Substitutions in a minibinder against a Corynebacterium sensory transduction regulator

The target was a bacterial sensory transduction regulator from Corynebacterium, or possibly one domain of it.

Target sequence: MTRPTNGEDGDVDTPRDVTVNDIAAVLDAENLEYRIEEADAGPGEPTRTVLRTGFVNAAMVFAFDDGRLVFESVWRGEFTPMDASSLLFAVNEYNQTRFAPTLRFFQSEENTLVITGIRSLEVSQGLSDNQLGSFVVTSIDATLQAFDFLAESFPTAVTWEE

Starting binder sequence: RRFESWEERFRFTLALLAELAERYDLSSVIYANPPSQEAPKPRLYVTITYKGREYRHDVSDMDEDEALEAFREVIRSN

The two are predicted to dock like this:
């Protein structure tokens, strides 16, 4: 007995959840390595699943947080607080001329300045496969370009060998 | 006094917290969100850890005296 098809007139844009495994499939297609991990979210909080990937110059993470897909990256270059003015100038110039990632930074407890890139996308109503693939690939590509800009601007901050 | 720019506010905050860390057994993390096309209002946050407690401050719109008083209150309250 075949089940009747009601010809459901559902919107083809009906939200469909995407997961970390869907991000992994995008990276598989790009031949990029990654790890899926359970990350601590704090005392008493359930862990959350994150996808980590990276390059010699950068660590990168994809995670879902409160209906958003969040991409965060950390440049492995090293700065001291004495670099603050030139760093601020470079970051401000980048953020004024580029859409993504947004460059931010923090001063660590070790008194170093650490550059991060962040980008996020609202996903509470889901994403198509094409939208997800675009977000993942362009986030990585734009971030690597931003970090190349930083390496050119601050060659002494570069601590790795290519 | 009022800061002429968000960048000046960040540099002041960094220097002030370094001085306080020399005088007191405290540590700090400063989070800087410069202006960007998607988020044109810059944000500056400070988390101070002092005597086992965390104190979080949004200093984005504080002047010099306000920032100094906020951080001194952490010390004074312990």
């Amino acid at each position: 007995m075949t089940r009747p098809t009601n010809g459901e007139d559902g919107d083809v844009d009906t939200p469909r959840d995407v997961t970390v495994n869907d991000i992994a499939a995008v990276l598989d297609a790009e031949n990029l390595e990654y790890r899926i991990e359970e990350a601590d979210a704090g005392p008493g909080e359930p862990t959350r699943t994150v996808l980590r990937t990276g390059f010699v110059n950068a660590a990168m993470v994809f995670a879902f947080d409160d209906g958003r897909l969040v991409f965060e990256s950390v440049w492995r270059g090293e700065f001291t607080p004495m670099d603050a003015s030139s760093l601020l100038f470079a970051v401000n110039e980048y953020n004024q001329t580029r859409f993504a990632p947004t460059l931010r930074f923090f001063q660590s407890e070790e008194n170093t300045l650490v550059i991060t890139g962040i980008r996020s996308l609202e996903v509470s109503q889901g994403l198509s496969d094409n939208q997800l693939g675009s977000f993942v690939v362009t986030s990585i590509d734009a971030t690597l370009q931003a970090f190349d800009f930083l390496a050119e601007s601050f060659p002494t901050a570069v601590t790795w060998e290519e | 006094r009022r800061f002429e720019s968000w960048e000046e506010r960040f540099r002041f905050t960094l220097a002030l917290l370094a001085e306080l860390a020399e005088r007191y057994d405290l540590s700090s993390v400063i989070y800087a969100n410069p202006p960007s096309q998607e988020a044109p209002k810059p944000r500056l946050y400070v988390t101070i850890t002092y005597k086992g407690r965390e104190y979080r401050h949004d200093v984005s719109d504080m002047d010099e005296d306000e920032a100094l008083e906020a951080f001194r209150e952490v010390i004074r309250s312990n």

All structures and binding outcomes described here were computed rather than measured.

1. The first variant changed S to A at position 27, in the binder's first strand, and computed binding went down sharply. S27 had only grazed target E109, yet the variant could not be placed reliably on the target. So light a contact does not explain the loss, although alanine's weak preference for strands may have contributed. The starting design remained the parent, the best design so far.

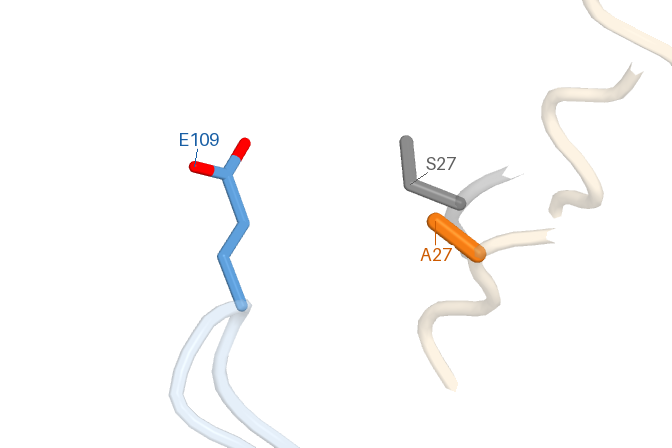
S to A at position 27 beside target E109, with the old side chain in gray, the new one in orange and the target in blue. The close-ups each come from a single predicted structure, whose polar contacts are dashed; some don't hold up in repeat predictions, and the text doesn't count them.

2. Two substitutions, F to N at position 10 and V to H at position 29, were together predicted to be very damaging. In the parent, F10 in the first helix lay against target L88 and F105, while V29 in the first strand met target E109. No dependable binding arrangement emerged for the variant. A polar amide probably suits that hydrophobic patch poorly, but the two effects could not be separated, and neither substitution was kept.

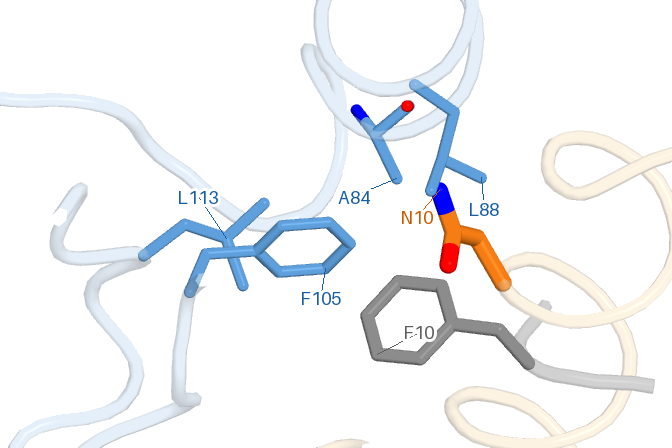
F to N at position 10, overlaid on the parent's pose, with target A84, L88, F105 and L113.

3. With L to M at position 14, in the first helix, computed binding went up greatly. L14 had contacted target Q107, whereas M14 reached both Q107 and P81. Binder Q37 also gained a hydrogen bond to the backbone of target N95. Methionine is longer than leucine and unbranched, which may have let it cover more of this surface. This variant became the parent.

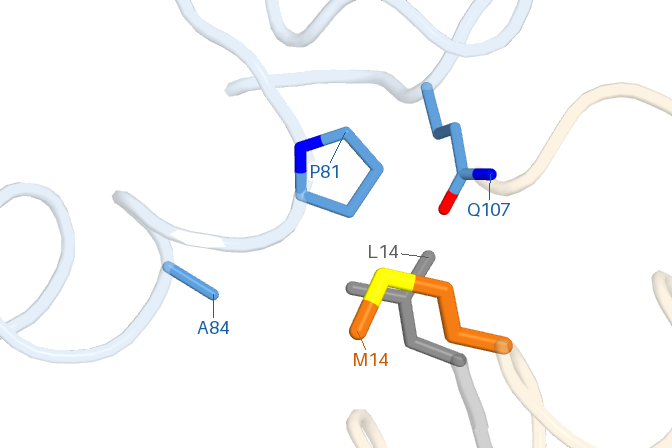
L to M at position 14, with target P81, A84 and Q107.

4. Further along that helix, A to K at position 21 was predicted to be highly advantageous. Alanine had made no lasting contact, but lysine formed a hydrogen bond to N111 in a target loop. Its long chain and terminal amine apparently bridged a gap that a methyl group could not. Although binder S27 lost a hydrogen bond to target E109, K21 was carried forward.

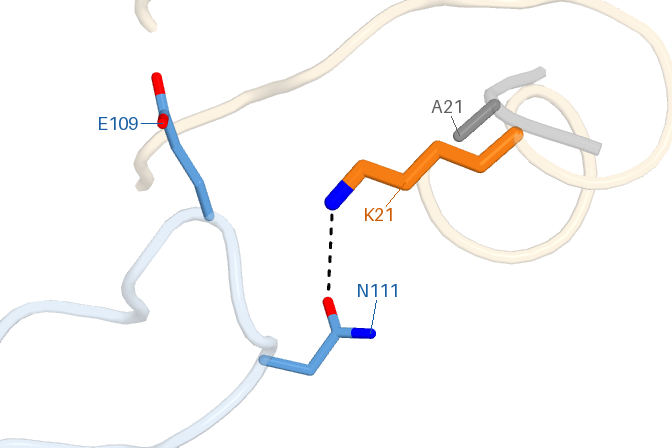
A to K at position 21, with target E109 and N111.

5. Computed binding went down with E to Q at position 7, in the first helix. Both side chains rested against target L88, and the backbone of binder P35 gained a hydrogen bond to target N95, so the contacts do not account for the decline. Because the two residues are similar in shape, the negative charge may have mattered. The parent kept E7.

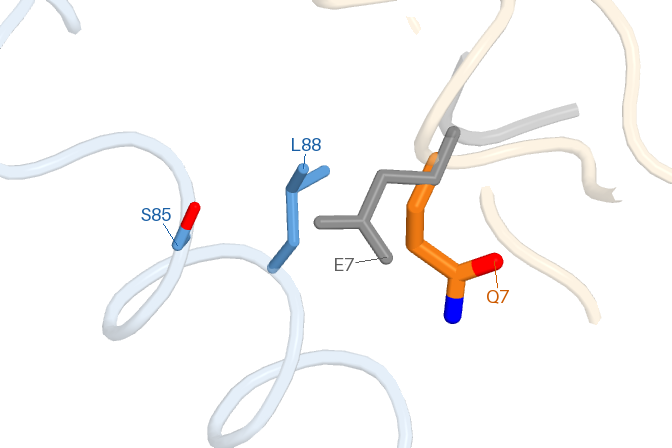
E to Q at position 7, with target S85 and L88.

6. The next variant combined K to S at position 21 with P to D at position 34, and computed binding fell steeply. K21 had bonded to target N111, and P34, in a binder loop, had nestled against target V91, R104 and F105. The variant's placement was too uncertain to assign contacts. Serine may have been too short, and aspartate brought charge and flexibility to a largely nonpolar contact. Either could have been responsible, and both were dropped.

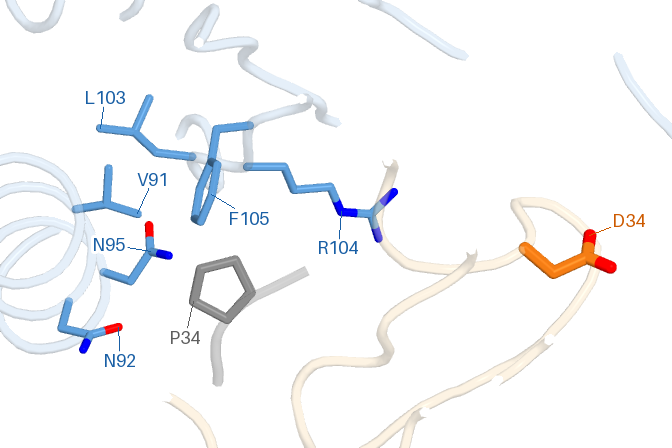
P to D at position 34, overlaid on the parent's pose, with target V91, N92, N95, L103, R104 and F105.

7. Substituting E to Y at position 7 was predicted to be severely damaging. Glutamate had leaned on target L88, but with tyrosine no trustworthy complex was obtained. Like glutamine, tyrosine removed the charge, and its bulk may have added a further penalty. The parent was unchanged.

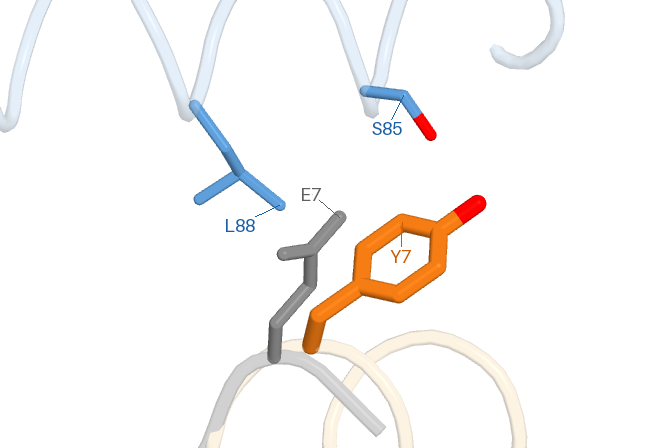
E to Y at position 7, overlaid on the parent's pose, with target S85 and L88.

8. A charge reversal in a binder loop, E to K at position 38, was predicted to be tolerated. Lysine settled against target F99, which glutamate had only brushed, but it also lay near the positive charge of target R119. Binder P34 lost its contact with target R104. These effects may have cancelled out, and E38 was retained.

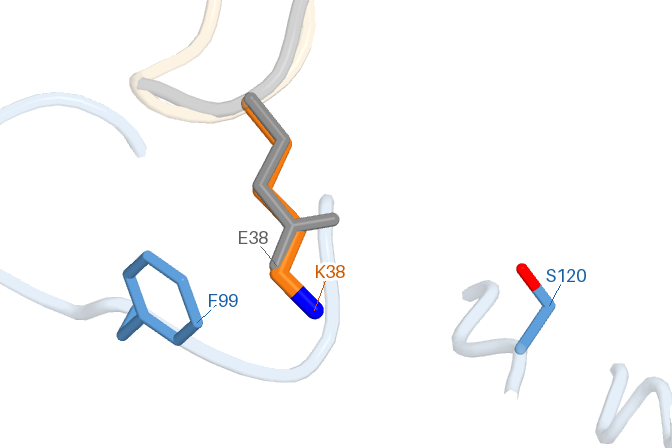
E to K at position 38, with target F99 and S120.

9. When W to F at position 6 was paired with R to L at position 11, both in the first helix, computed binding went up. W6 had touched target L88 and F105, while F6 touched only L88. R11 had hydrogen-bonded to target S85, while L11 scarcely reached A84 and S85. Binder E7 now bonded to S85 instead, and binder P34 lost contact with target R104. These exchanges do not clearly explain the gain, and neither substitution can be credited alone. Both entered the parent.

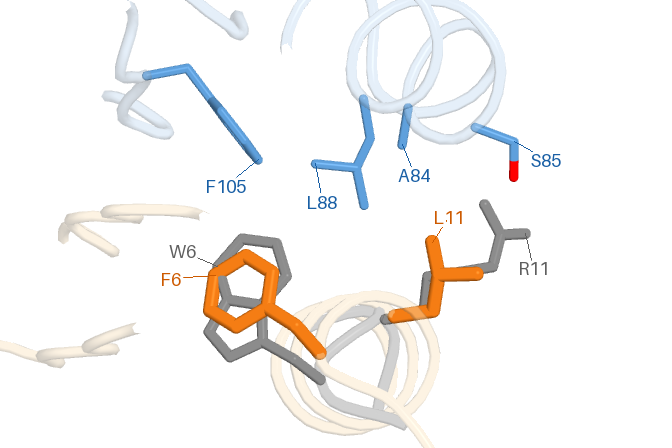
W to F at position 6 and R to L at position 11, with target A84, S85, L88 and F105.

10. Changing F to R at position 10 sent computed binding far down. The parent's ring had sat against target F105, and the variant found no convincing fit. Together with the earlier variant containing N10, this suggests that the site favors a hydrophobic side chain over a polar or charged one. F10 stayed.

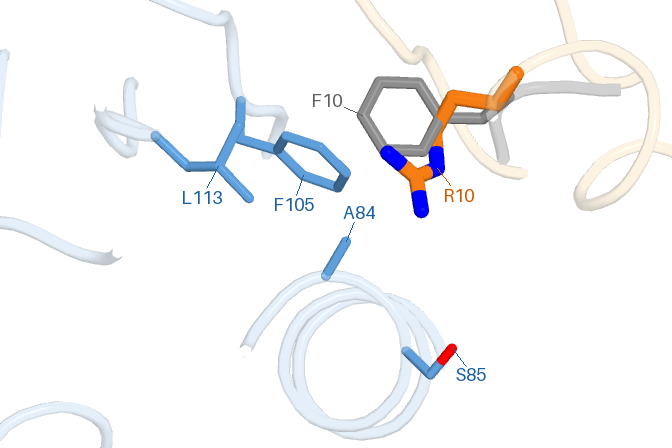
F to R at position 10, with target A84, S85, F105 and L113.

11. Computed binding held about level with S to Y at position 27. Serine lay against target E109 in this parent, and tyrosine did likewise, so there seemed to be room for a ring. Unlike alanine, both residues carry a hydroxyl and sit comfortably in strands, which might explain the contrast with the first variant. The parent kept S27.

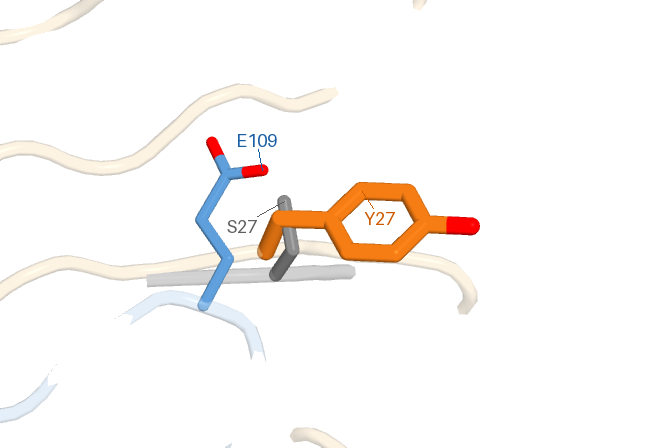
S to Y at position 27, with target E109.

12. In the first strand, I to Q at position 30 was predicted to be strongly damaging. I30 had both pressed against target Q107 and shared a backbone hydrogen bond with it. Q30 instead contacted target F106, the binder shifted, and its E7 lost the bond to target S85. Isoleucine branches at the beta carbon and favors extended conformations, so it probably helped keep the binder and target strands paired. The substitution was discarded.

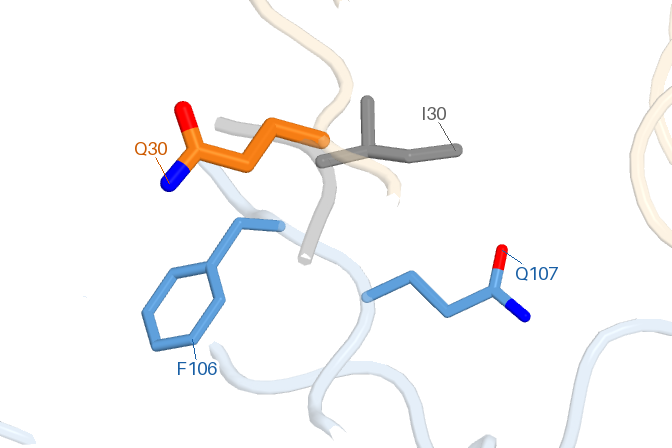
I to Q at position 30, with target F106 and Q107.

13. With M to I at position 14, computed binding went down. Methionine had fitted against target P81 and Q107, but isoleucine hardly reached either. Leucine had also fared worse than methionine here, suggesting that reach and flexibility mattered more than hydrophobicity alone. M14 was retained.

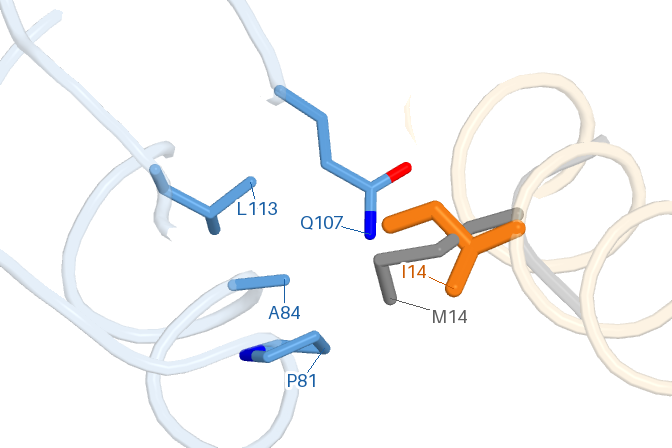
M to I at position 14, with target P81, A84, Q107 and L113.

14. A large drop in computed binding followed F to L at position 6. F6 had rested on target L88, whereas L6 made no persistent contact. Binder F10, L11 and V29 gained contacts with target L113, A84 and F106, respectively. However, binder K21 lost its bond to target N111, and binder S27 and V29 parted from target E109. An aromatic ring, present in both tryptophan and phenylalanine, may have been needed to seat the helix. The parent kept F6.

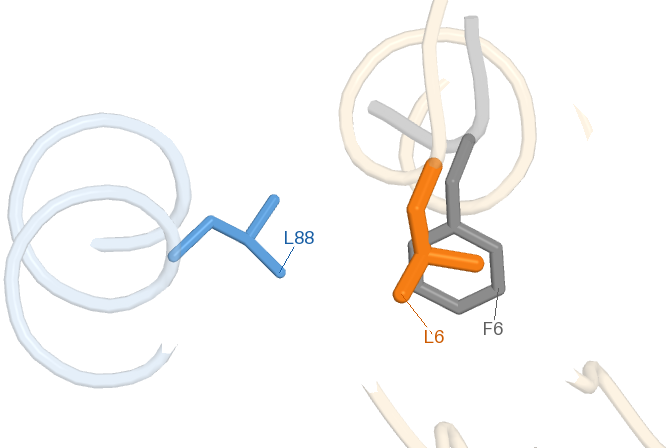
F to L at position 6, with target L88.

15. In the second strand, T to V at position 49 left computed binding essentially unchanged. Threonine had only skimmed target E109, and the similarly shaped valine had no stable contact. The hydroxyl apparently contributed little at this edge of the interface. The substitution was not carried forward.

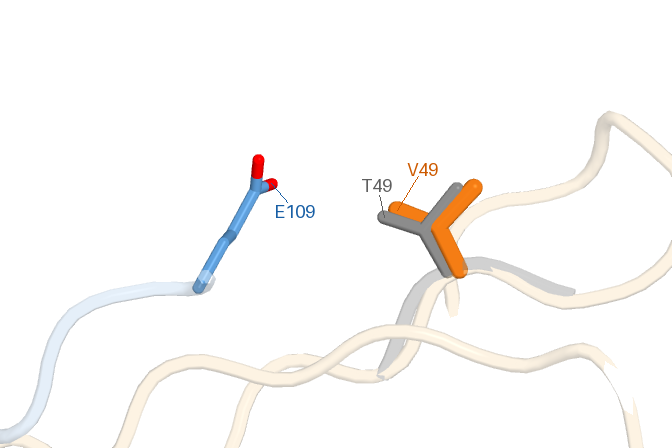
T to V at position 49, with target E109.

16. The substitution S to L at position 28, in the first strand, was predicted to be damaging. Both residues made only glancing contact with target Q107, S108 and E109. Elsewhere, binder M14 traded target Q107 for A84, and binder K21 gained a hydrogen bond to the backbone of target E109. The larger side chain may have disturbed the helix indirectly, though its own contacts gave no explanation. S28 was kept.

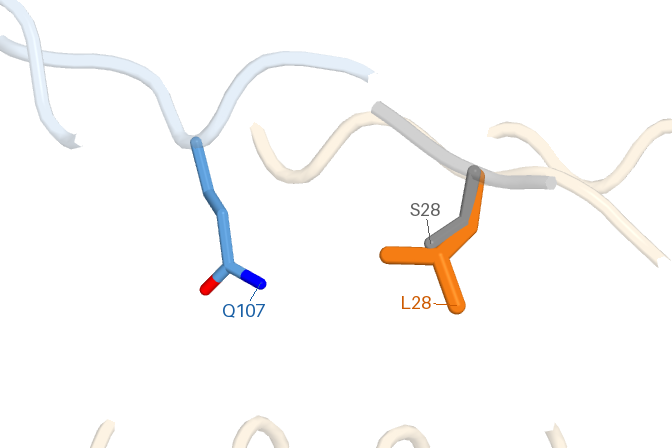
S to L at position 28, with target Q107.

The best design overall was variant 9, whose predicted binding was far better than that of the start. It carried W to F at position 6, R to L at position 11, L to M at position 14 and A to K at position 21, and its interface was modelled with confidence.

Final binder sequence: RRFESFEERFLFTMALLAELKERYDLSSVIYANPPSQEAPKPRLYVTITYKGREYRHDVSDMDEDEALEAFREVIRSN

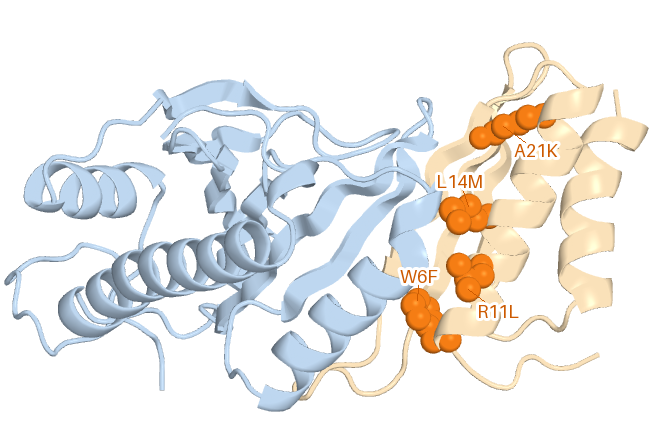
The final complex, with the target in pale blue, the binder in pale orange and the side chains that differ from the start as orange spheres.

Taken together, the predictions favored a binder that paired a strand with the target's own. Binder I30 and A32 made backbone hydrogen bonds to target Q107 and F105, while binder Y31 and N33 lay against target F106 and R104. In the following loop, P34 met target L88 and F105, and Q37 bonded to the backbone of target N95, Q96 and R98. Beta-branched isoleucine was much preferred to glutamine at position 30.

Along the binder helix, the predictions favored aromatic rings at positions 6 and 10 over target L88 and F105, glutamate at 7 near target S85, flexible methionine at 14 against target P81 and Q107, and lysine at 21 as a long hydrogen-bond donor to target N111. Binder positions 38 and 49 tolerated the substitutions tried, and position 27 accepted serine or tyrosine but not alanine. The other changes to avoid, by these predictions, were a polar or charged residue at 10, loss of the ring at 6 or the charge at 7, a branched side chain at 14, leucine at 28, and serine at 21 combined with aspartate at 34.